Nanobody variants against the exodeoxyribonuclease 7 small subunit

Our target was the exodeoxyribonuclease 7 small subunit from Bacillota.

Target sequence: MPEYKYEEAIARLEEIIEKLEQGNLSLEESLSLFEEGIKLTKICTKILDEAEGRVQVLIKDLNGQIDFKDFDGGCI

Starting nanobody, numbered sequentially rather than by an antibody scheme: QVQLQESGGGLVQAGGSLRLSCTTSGFTDDPAPLSWFRQAPGEEREFVGRILVQFGVTRYADSVKGRFTISRDNAKNTFYLQMNSLKTEDTAVYYCAALDYYTLALYWGQGTQVTVSS

Predicted complex (target, then binder):
């Protein structure tokens, strides 16, 4: 099973969006791309959620030794 | 019913600035990508820029990079296209478009005219 790095998943998602925006696909092709786009969106969300979790653990560890003023994992 | 409505177009002199708005309604969640396109008379529709809302990732056409910026107002369900250092070549009808993964569809606005005079 191919694992996407975040940047690779974003690049593929951009490609999918571009193809869907062109509007010259069959219904079957469009649905297949929508399905892949949803899957990639979930992969990206999972990667960011896991990164946020690791950042929160790191912040909690550092709070016992050093205050960490600005740690922004901002993603919708 | 998902709907998009552009506003903010008008006449501006070259070198000026203009901010377009795309108001979204009827989406269950944020539209995953929101894109801006433009079309000059007799030309094919041209990609201007896109924001992947969930990830905050933006992408711009080379012709507008550094001059145009896409942003969002979460409180108003509104996306903006800030256009700076405008050129006569930027004259076009500007459209916003959104892919909605919930409805599995692409939605377009009606467009707003931008005219840049020398």
């Amino acid at each position: 099973m191919p694992e996407y790095k975040y940047e690779e998943a974003i690049a593929r998602l951009e490609e999918i969006i571009e193809k869907l925006e062109q509007g010259n696909l069959s219904l079957e092709e469009s649905l297949s791309l929508f399905e892949e786009g949803i899957k990639l969106t979930k992969i990206c969300t999972k990667i960011l959620d896991e990164a946020e979790g690791r950042v929160q653990v790191l912040i909690k560890d550092l709070n016992g030794q050093i205050d960490f003023k600005d740690f922004d994992g901002g993603c919708i | 019913q998902v709907q998009l409505q552009e506003s903010g177009g008008g006449l501006v002199q070259a070198g000026g600035s203009l901010r377009l708005s795309c108001t979204t309604s009827g989406f269950t969640d944020d539209p995953a990508p929101l894109s801006w396109f433009r079309q000059a008379p007799g030309e094919e529709r041209e990609f201007v820029g896109r924001i992947l809302v969930q990830f905050g990732v933006t992408r711009y056409a080379d012709s507008v990079k550094g001059r145009f910026t896409i942003s969002r107002d979460n409180a108003k369900n509104t996306f903006y296209l800030q256009m700076n250092s405008l050129k006569t070549e930027d004259t076009a009808v500007y459209y916003c478009a959104a892919l909605d993964y919930y409805t599995l569809a692409l939605y377009w606005g009606q467009g707003t005219q931008v005219t840049v005079s020398s």

All the structures and outcomes here were computed, and they remain predictions that no measurement has verified.

The first design carried p.Arg59Glu, which probably impaired binding severely. The binder's Arg59, in CDR2, had only grazed target Glu14, yet with glutamate there the complex could not be modelled reliably. Putting one negative charge near another was a plausible cause. The starting nanobody stayed as our baseline, the best design so far.

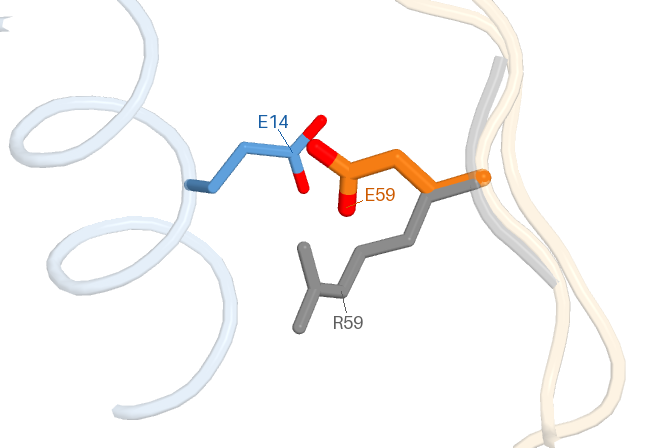
Here p.Arg59Glu is laid onto the baseline pose near target Glu14, with the old side chain gray, the new one orange and the target's residues blue. Each close-up shows one of several predicted models, with close polar atoms joined by dashes; the text counts only contacts that most of the models share.

Next, p.Leu99Asn rendered the binder far less potent in the prediction. This CDR3 leucine had rested against the target's Ile17, Leu20 and Phe34, and asparagine gave no dependable pose. A polar amide presumably suited that greasy patch poorly, since it would shed water without finding hydrogen bonds in return.

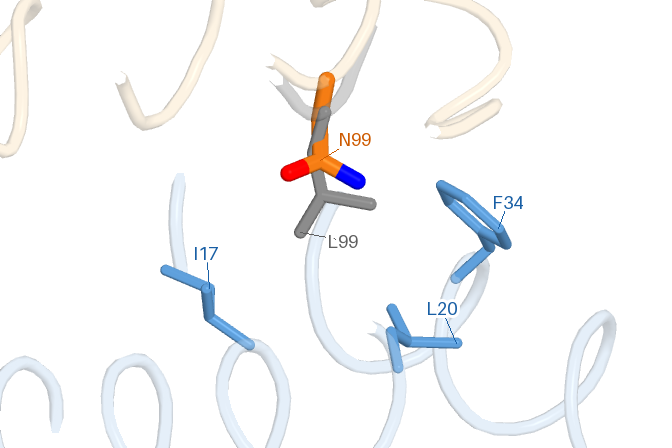
The edit p.Leu99Asn is overlaid on the baseline pose beside target Ile17, Leu20 and Phe34.

As for p.Arg59Asn, predicted binding suffered badly. The light touch on target Glu14 gave way to an uncertain placement of the whole binder. Asparagine is neutral, so repulsion could not explain both results at this position. Arginine's positive charge or long reach seemed to matter in itself.

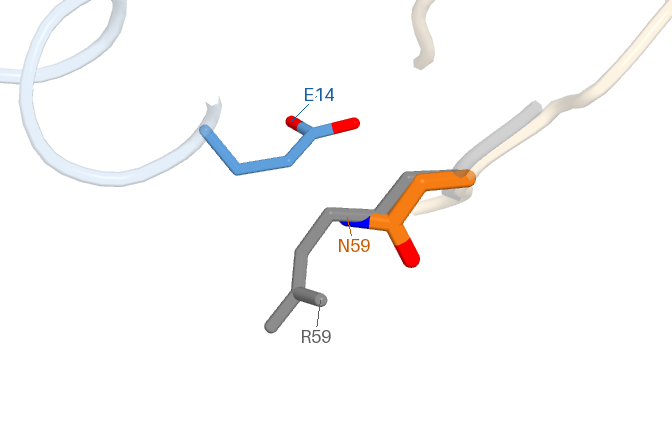
The edit p.Arg59Asn is superimposed on the baseline pose near target Glu14.

The edit p.Ala105Asp probably impaired binding. The binder's Ala105, in CDR3, had just brushed target Phe34, and the variant had no convincing pose. A charged carboxylate may have been costly so close to a nonpolar ring.

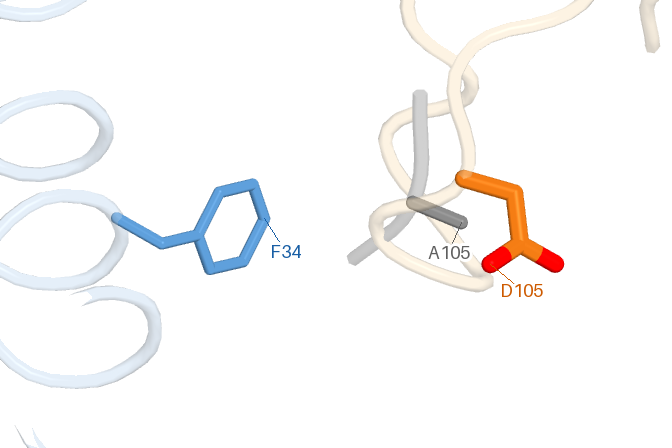
The edit p.Ala105Asp is shown with target Phe34.

Also in CDR3, p.Tyr101Phe rendered the modelled binder more potent. Tyrosine had lain against target Phe34 and Ile38, and phenylalanine kept both while adding target Gly37. Glycine leaves a shallow hollow on a helix, and removing the hydroxyl may have let the ring settle there. This design became the baseline.

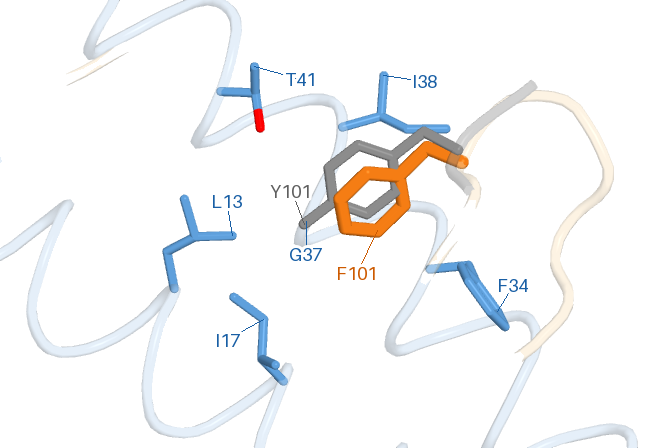
The edit p.Tyr101Phe appears among target Leu13, Ile17, Phe34, Gly37, Ile38 and Thr41.

With p.Pro33Ala, computed binding improved. At this CDR1 position, proline and alanine both touched target Ile17, so the local contact did not explain the gain. Elsewhere, binder Leu52 regained a contact with target Ile10 and binder Phe101 reached target Leu13, suggesting a small adjustment in fit. The edit was carried forward alongside Phe101.

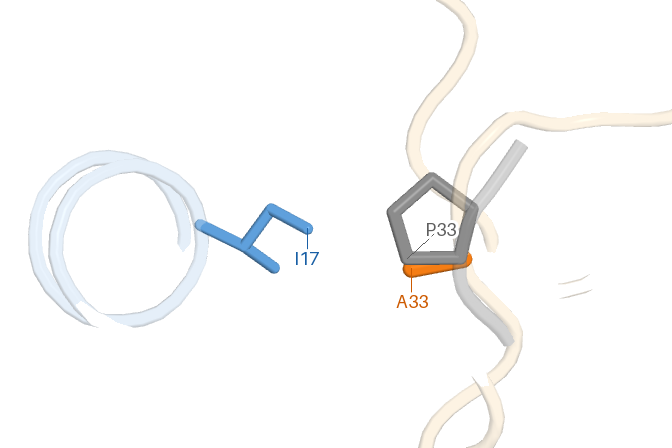
The edit p.Pro33Ala is shown beside target Ile17.

Then came p.Arg50Pro, which probably impaired binding greatly. In the baseline, this CDR2 arginine lay along target Ile17 and formed a salt bridge with target Glu21. Proline yielded no trustworthy complex. It could offer neither the charge nor the length, and it may also have distorted the binder's backbone.

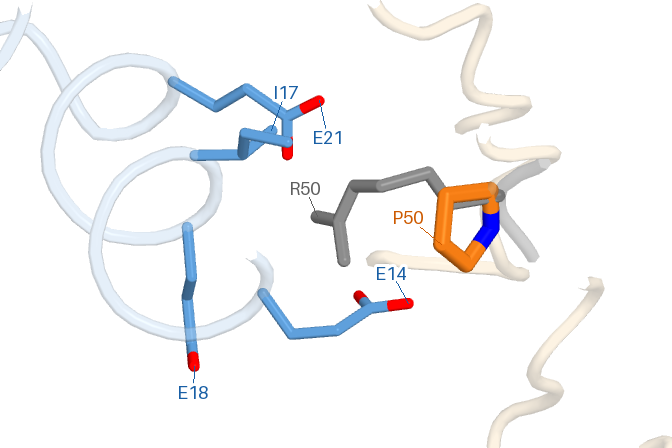
The edit p.Arg50Pro is laid onto the baseline pose with target Glu14, Ile17, Glu18 and Glu21.

The pair p.Ser35Ile + p.Phe101Tyr was predicted to render the binder much less potent, and no reliable pose emerged. In CDR1, isoleucine removed the hydroxyl through which Ser35 had hydrogen-bonded to target Glu21. In CDR3, tyrosine put a hydroxyl back on the ring facing target Leu13, Phe34, Gly37 and Ile38. Either could have hurt, and this design could not separate them.

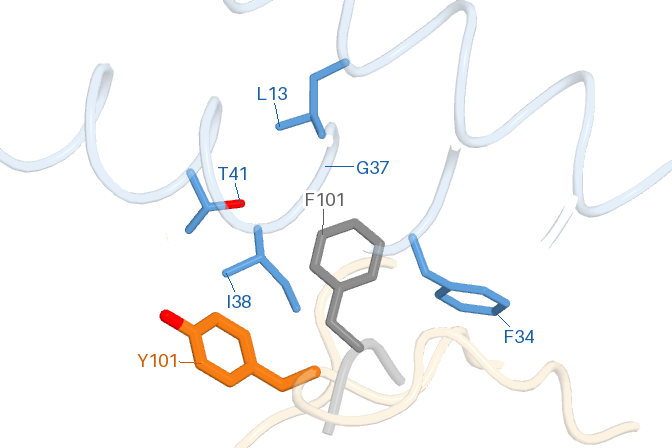
The edit p.Phe101Tyr is overlaid on the baseline pose among target Leu13, Phe34, Gly37, Ile38 and Thr41.

In the case of p.Phe55Ile + p.Leu104Gly, predicted binding was essentially unaffected. Phe55, in CDR2, had covered target Ile10, Leu13, Thr41, Cys44 and Leu48. Isoleucine let go of Leu13 and Thr41 but picked up target Tyr6. In CDR3, Gly104 only skimmed target Phe34, where leucine had pressed against it, and binder Leu99 lost that ring too. Meanwhile, binder Gln54 met target Thr41, and binder Phe101 reached target Ile16 and Ile17. Gains and losses may have cancelled, and neither edit was kept.

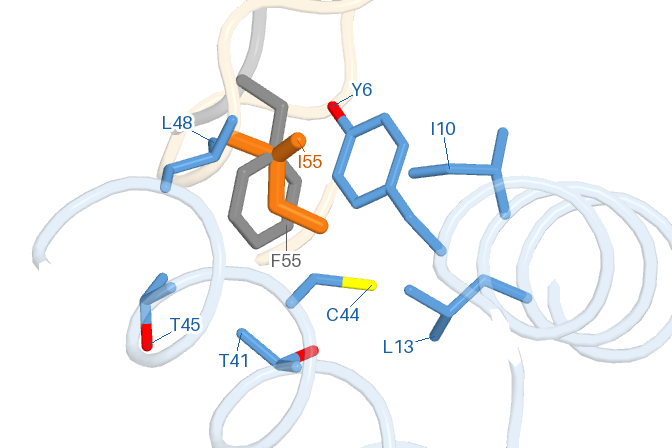
The edit p.Phe55Ile appears with target residues including Tyr6, Ile10, Cys44 and Leu48.

The edit p.Ala33Leu probably weakened binding sharply. The binder's alanine had sat against target Ile17, whereas leucine left the docking unresolved. Since proline had fitted here and alanine had done better, the likely problem was too little room for a larger side chain.

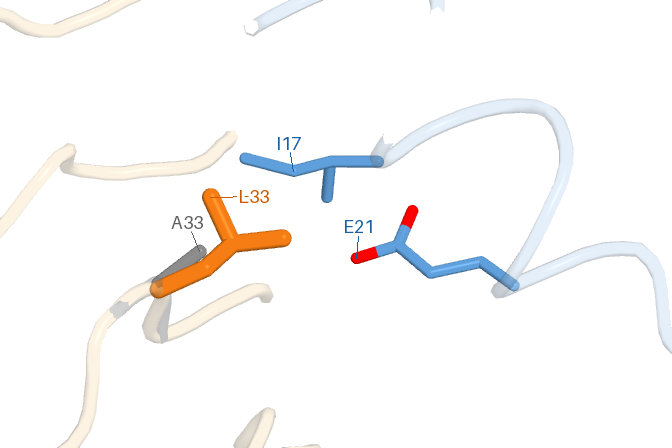
The edit p.Ala33Leu is superimposed on the baseline pose near target Ile17 and Glu21.

Within CDR3, p.Thr103Gln + p.Leu104Ala rendered the binder more potent in the model. Neither residue at position 103 made a lasting target contact, and Ala104 still touched target Phe34, as leucine had. The gains came nearby, where binder Phe101 added target Ile16 and Ile17 and binder Tyr102 met target Ile38, although binder Phe55 lost target Leu13. The loop may have seated more snugly, but neither edit could take the credit alone. Both joined the baseline.

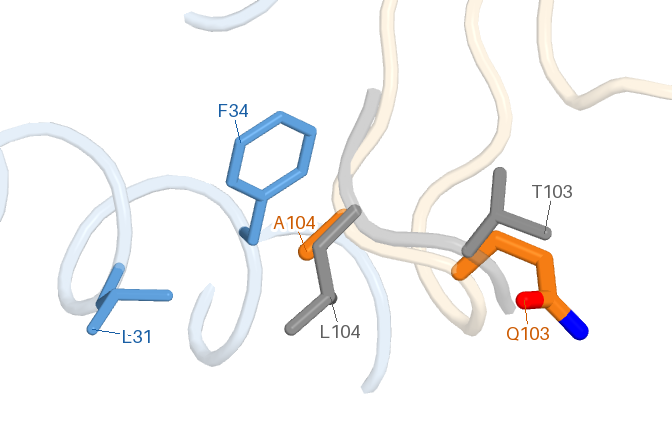
The edits p.Thr103Gln + p.Leu104Ala are shown with target Leu31 and Phe34.

As for p.Arg59Lys + p.Leu99Tyr, computed binding suffered heavily. Binder Lys59 kept arginine's contact with target Glu14, and both it and binder Arg50 gained salt bridges to target Glu18. Binder Tyr99, however, held target Leu20 and Phe34 without Ile17, and framework Arg45 lost its hydrogen bond to the backbone of target Glu21. The bulky tyrosine may have shifted the binder, though its effect was not isolated. Extra salt bridges did not guarantee a better design.

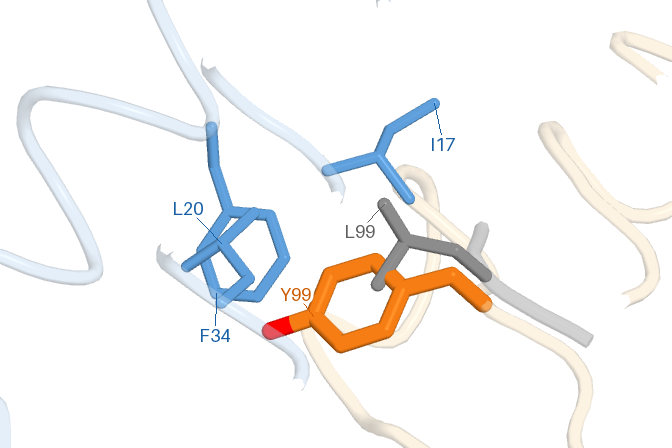
The edit p.Leu99Tyr appears beside target Ile17, Leu20 and Phe34.

The edit p.Phe101Val probably impaired binding. Valine retained target Phe34, Gly37 and Ile38 but lost target Leu13, Ile16 and Ile17. Being hydrophobic was apparently not enough, since the binder's phenyl ring had spanned two helical stretches and valine reached only one.

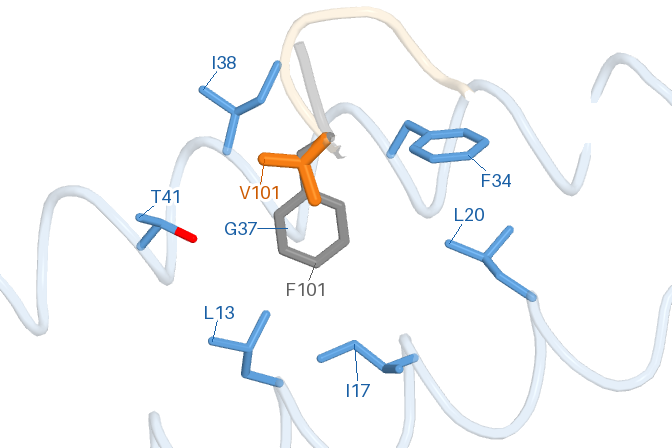
The edit p.Phe101Val is shown among target residues including Leu13, Ile17, Phe34, Gly37 and Ile38.

Together, p.Ser35Glu + p.Arg59Tyr rendered the modelled binder far less potent. The first edit replaced a hydrogen bond to target Glu21 with a negative charge close to it. The second preserved contact with target Glu14 but removed a positive charge. Binder Arg45 also lost its bond to the Glu21 backbone, and binder Leu52 parted from Glu14. Both edits plausibly worsened the match to this acidic surface.

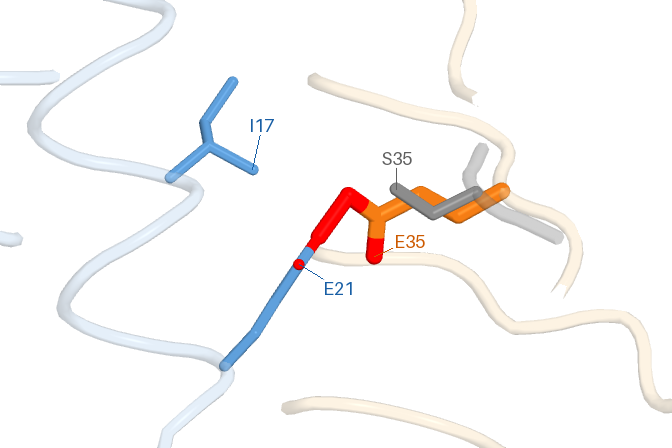
The edit p.Ser35Glu appears near target Ile17 and Glu21.

With p.Arg50Ser + p.Phe101Tyr, predicted binding fell steeply, and the binder could not be placed with confidence. Its Arg50 had leaned on target Ile17 and formed salt bridges with target Glu14 and Glu21, which a short, neutral serine could not reproduce. Tyrosine also returned a hydroxyl to the hydrophobic patch around target Phe34, so the blame may have been shared.

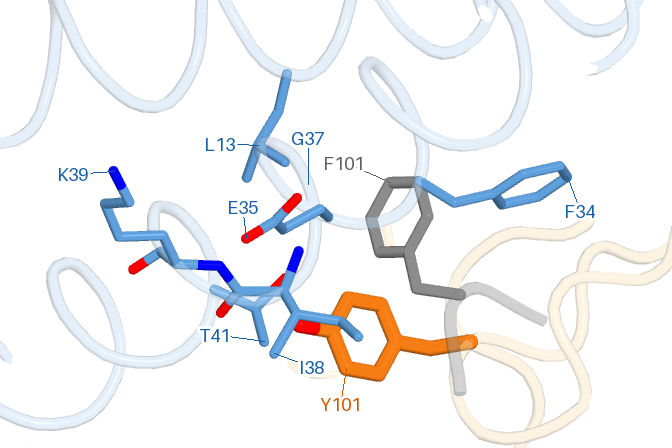
The edit p.Phe101Tyr is laid onto the baseline pose with target residues including Leu13, Phe34, Gly37 and Ile38.

On its own, p.Ser35Phe probably impaired binding severely. It removed the binder hydroxyl that bonded to target Glu21, and no credible pose remained. This time position 35 was isolated, and the result agreed with the paired isoleucine and glutamate designs. The site seemed to call for a small hydrogen-bond donor.

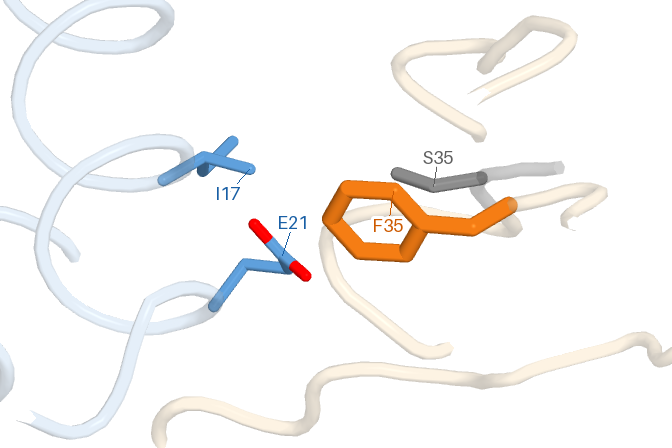
The edit p.Ser35Phe is shown beside target Ile17 and Glu21.

The edit p.Leu99Val left the binder's predicted potency about the same. Valine held target Ile17 but gave up target Leu20 and Phe34, and binder Arg50 lost its salt bridge to target Glu14. Taken with asparagine and tyrosine, this suggested that nonpolar contact with Ile17 was the main job here. The baseline kept leucine.

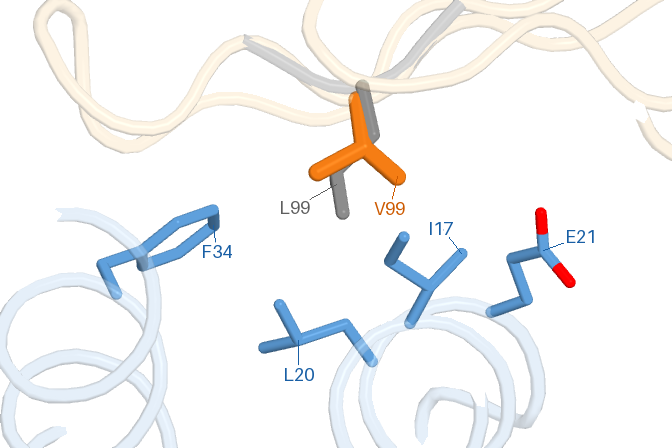
The edit p.Leu99Val appears with target Ile17, Leu20, Glu21 and Phe34.

In the case of p.Gln54Asp, computed binding was largely unaffected. This CDR2 glutamine had hydrogen-bonded to target Thr45, whereas aspartate made only glancing contact with target Thr41. The bond was apparently worth little, perhaps because water could replace it. The edit was not retained.

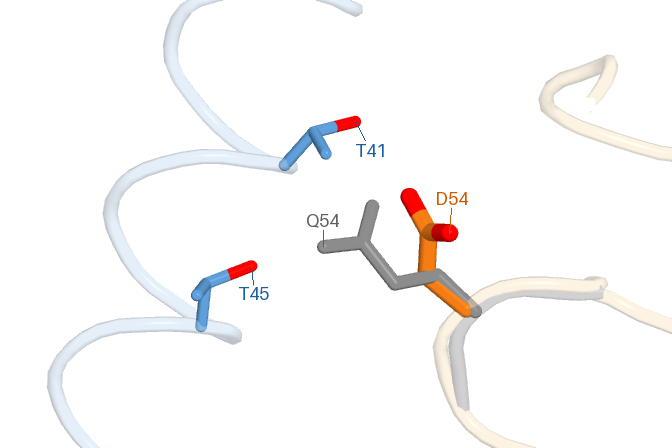
The edit p.Gln54Asp is shown near target Thr41 and Thr45.

The edit p.Gln54Thr probably made no real difference to binding. Threonine lost the bond to target Thr45 and found no persistent contact in exchange, again suggesting that binder position 54 contributed little. Glutamine stayed.

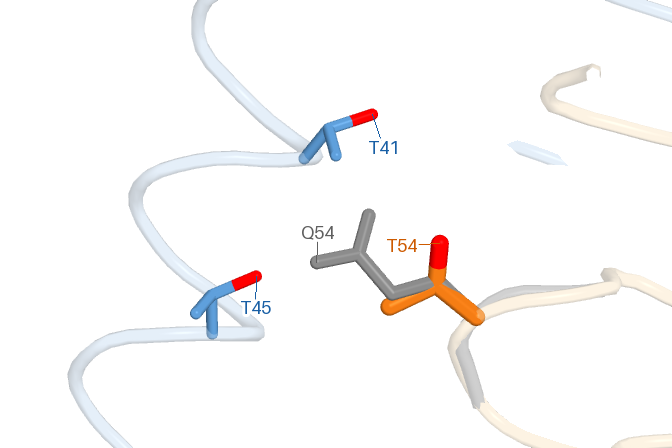
The edit p.Gln54Thr appears beside target Thr41 and Thr45.

The best design overall therefore carried p.Pro33Ala + p.Tyr101Phe + p.Thr103Gln + p.Leu104Ala. It was predicted to bind far better than the starting nanobody, with moderate confidence in its modelled interface.

Its sequence was: QVQLQESGGGLVQAGGSLRLSCTTSGFTDDPAALSWFRQAPGEEREFVGRILVQFGVTRYADSVKGRFTISRDNAKNTFYLQMNSLKTEDTAVYYCAALDFYQAALYWGQGTQVTVSS

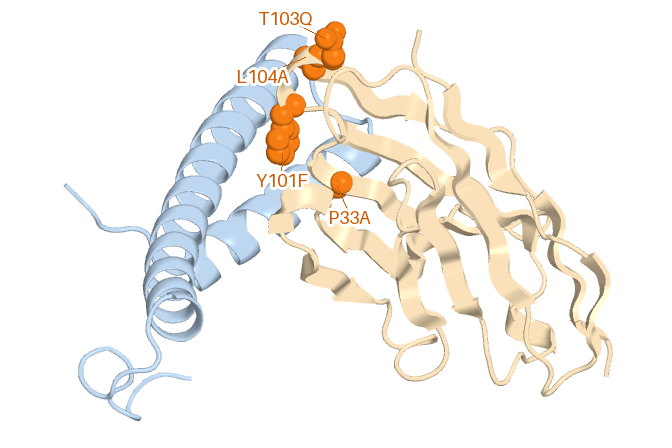
The whole final complex has the target in pale blue and the binder in pale orange, with side chains that differ from the start as orange spheres.

So what did this target want from a binder? On its hydrophobic face, the predictions favored nonpolar side chains of suitable size. Binder Phe101 spanned the helices from target Leu13 and Ile17 to Phe34 and Ile38, doing better than tyrosine or valine. Against target Ile17, they favored leucine or valine at binder position 99 and a small alanine at 33. Binder Phe55 covered the patch around target Ile10 and Leu48, where isoleucine was tolerated within a pair of edits. Binder Gln103 and Ala104 were favored together, while position 54 accepted both replacements tried.

Along the target's acidic stretch, from Glu14 to Glu21, the predictions favored keeping the binder's Arg50 and Arg59, with Ser35 as a small hydrogen-bond donor. They argued against giving up either arginine, placing acids at binder positions 35, 59 or 105, adding bulk at 33 or 35, and putting a polar side chain at 99.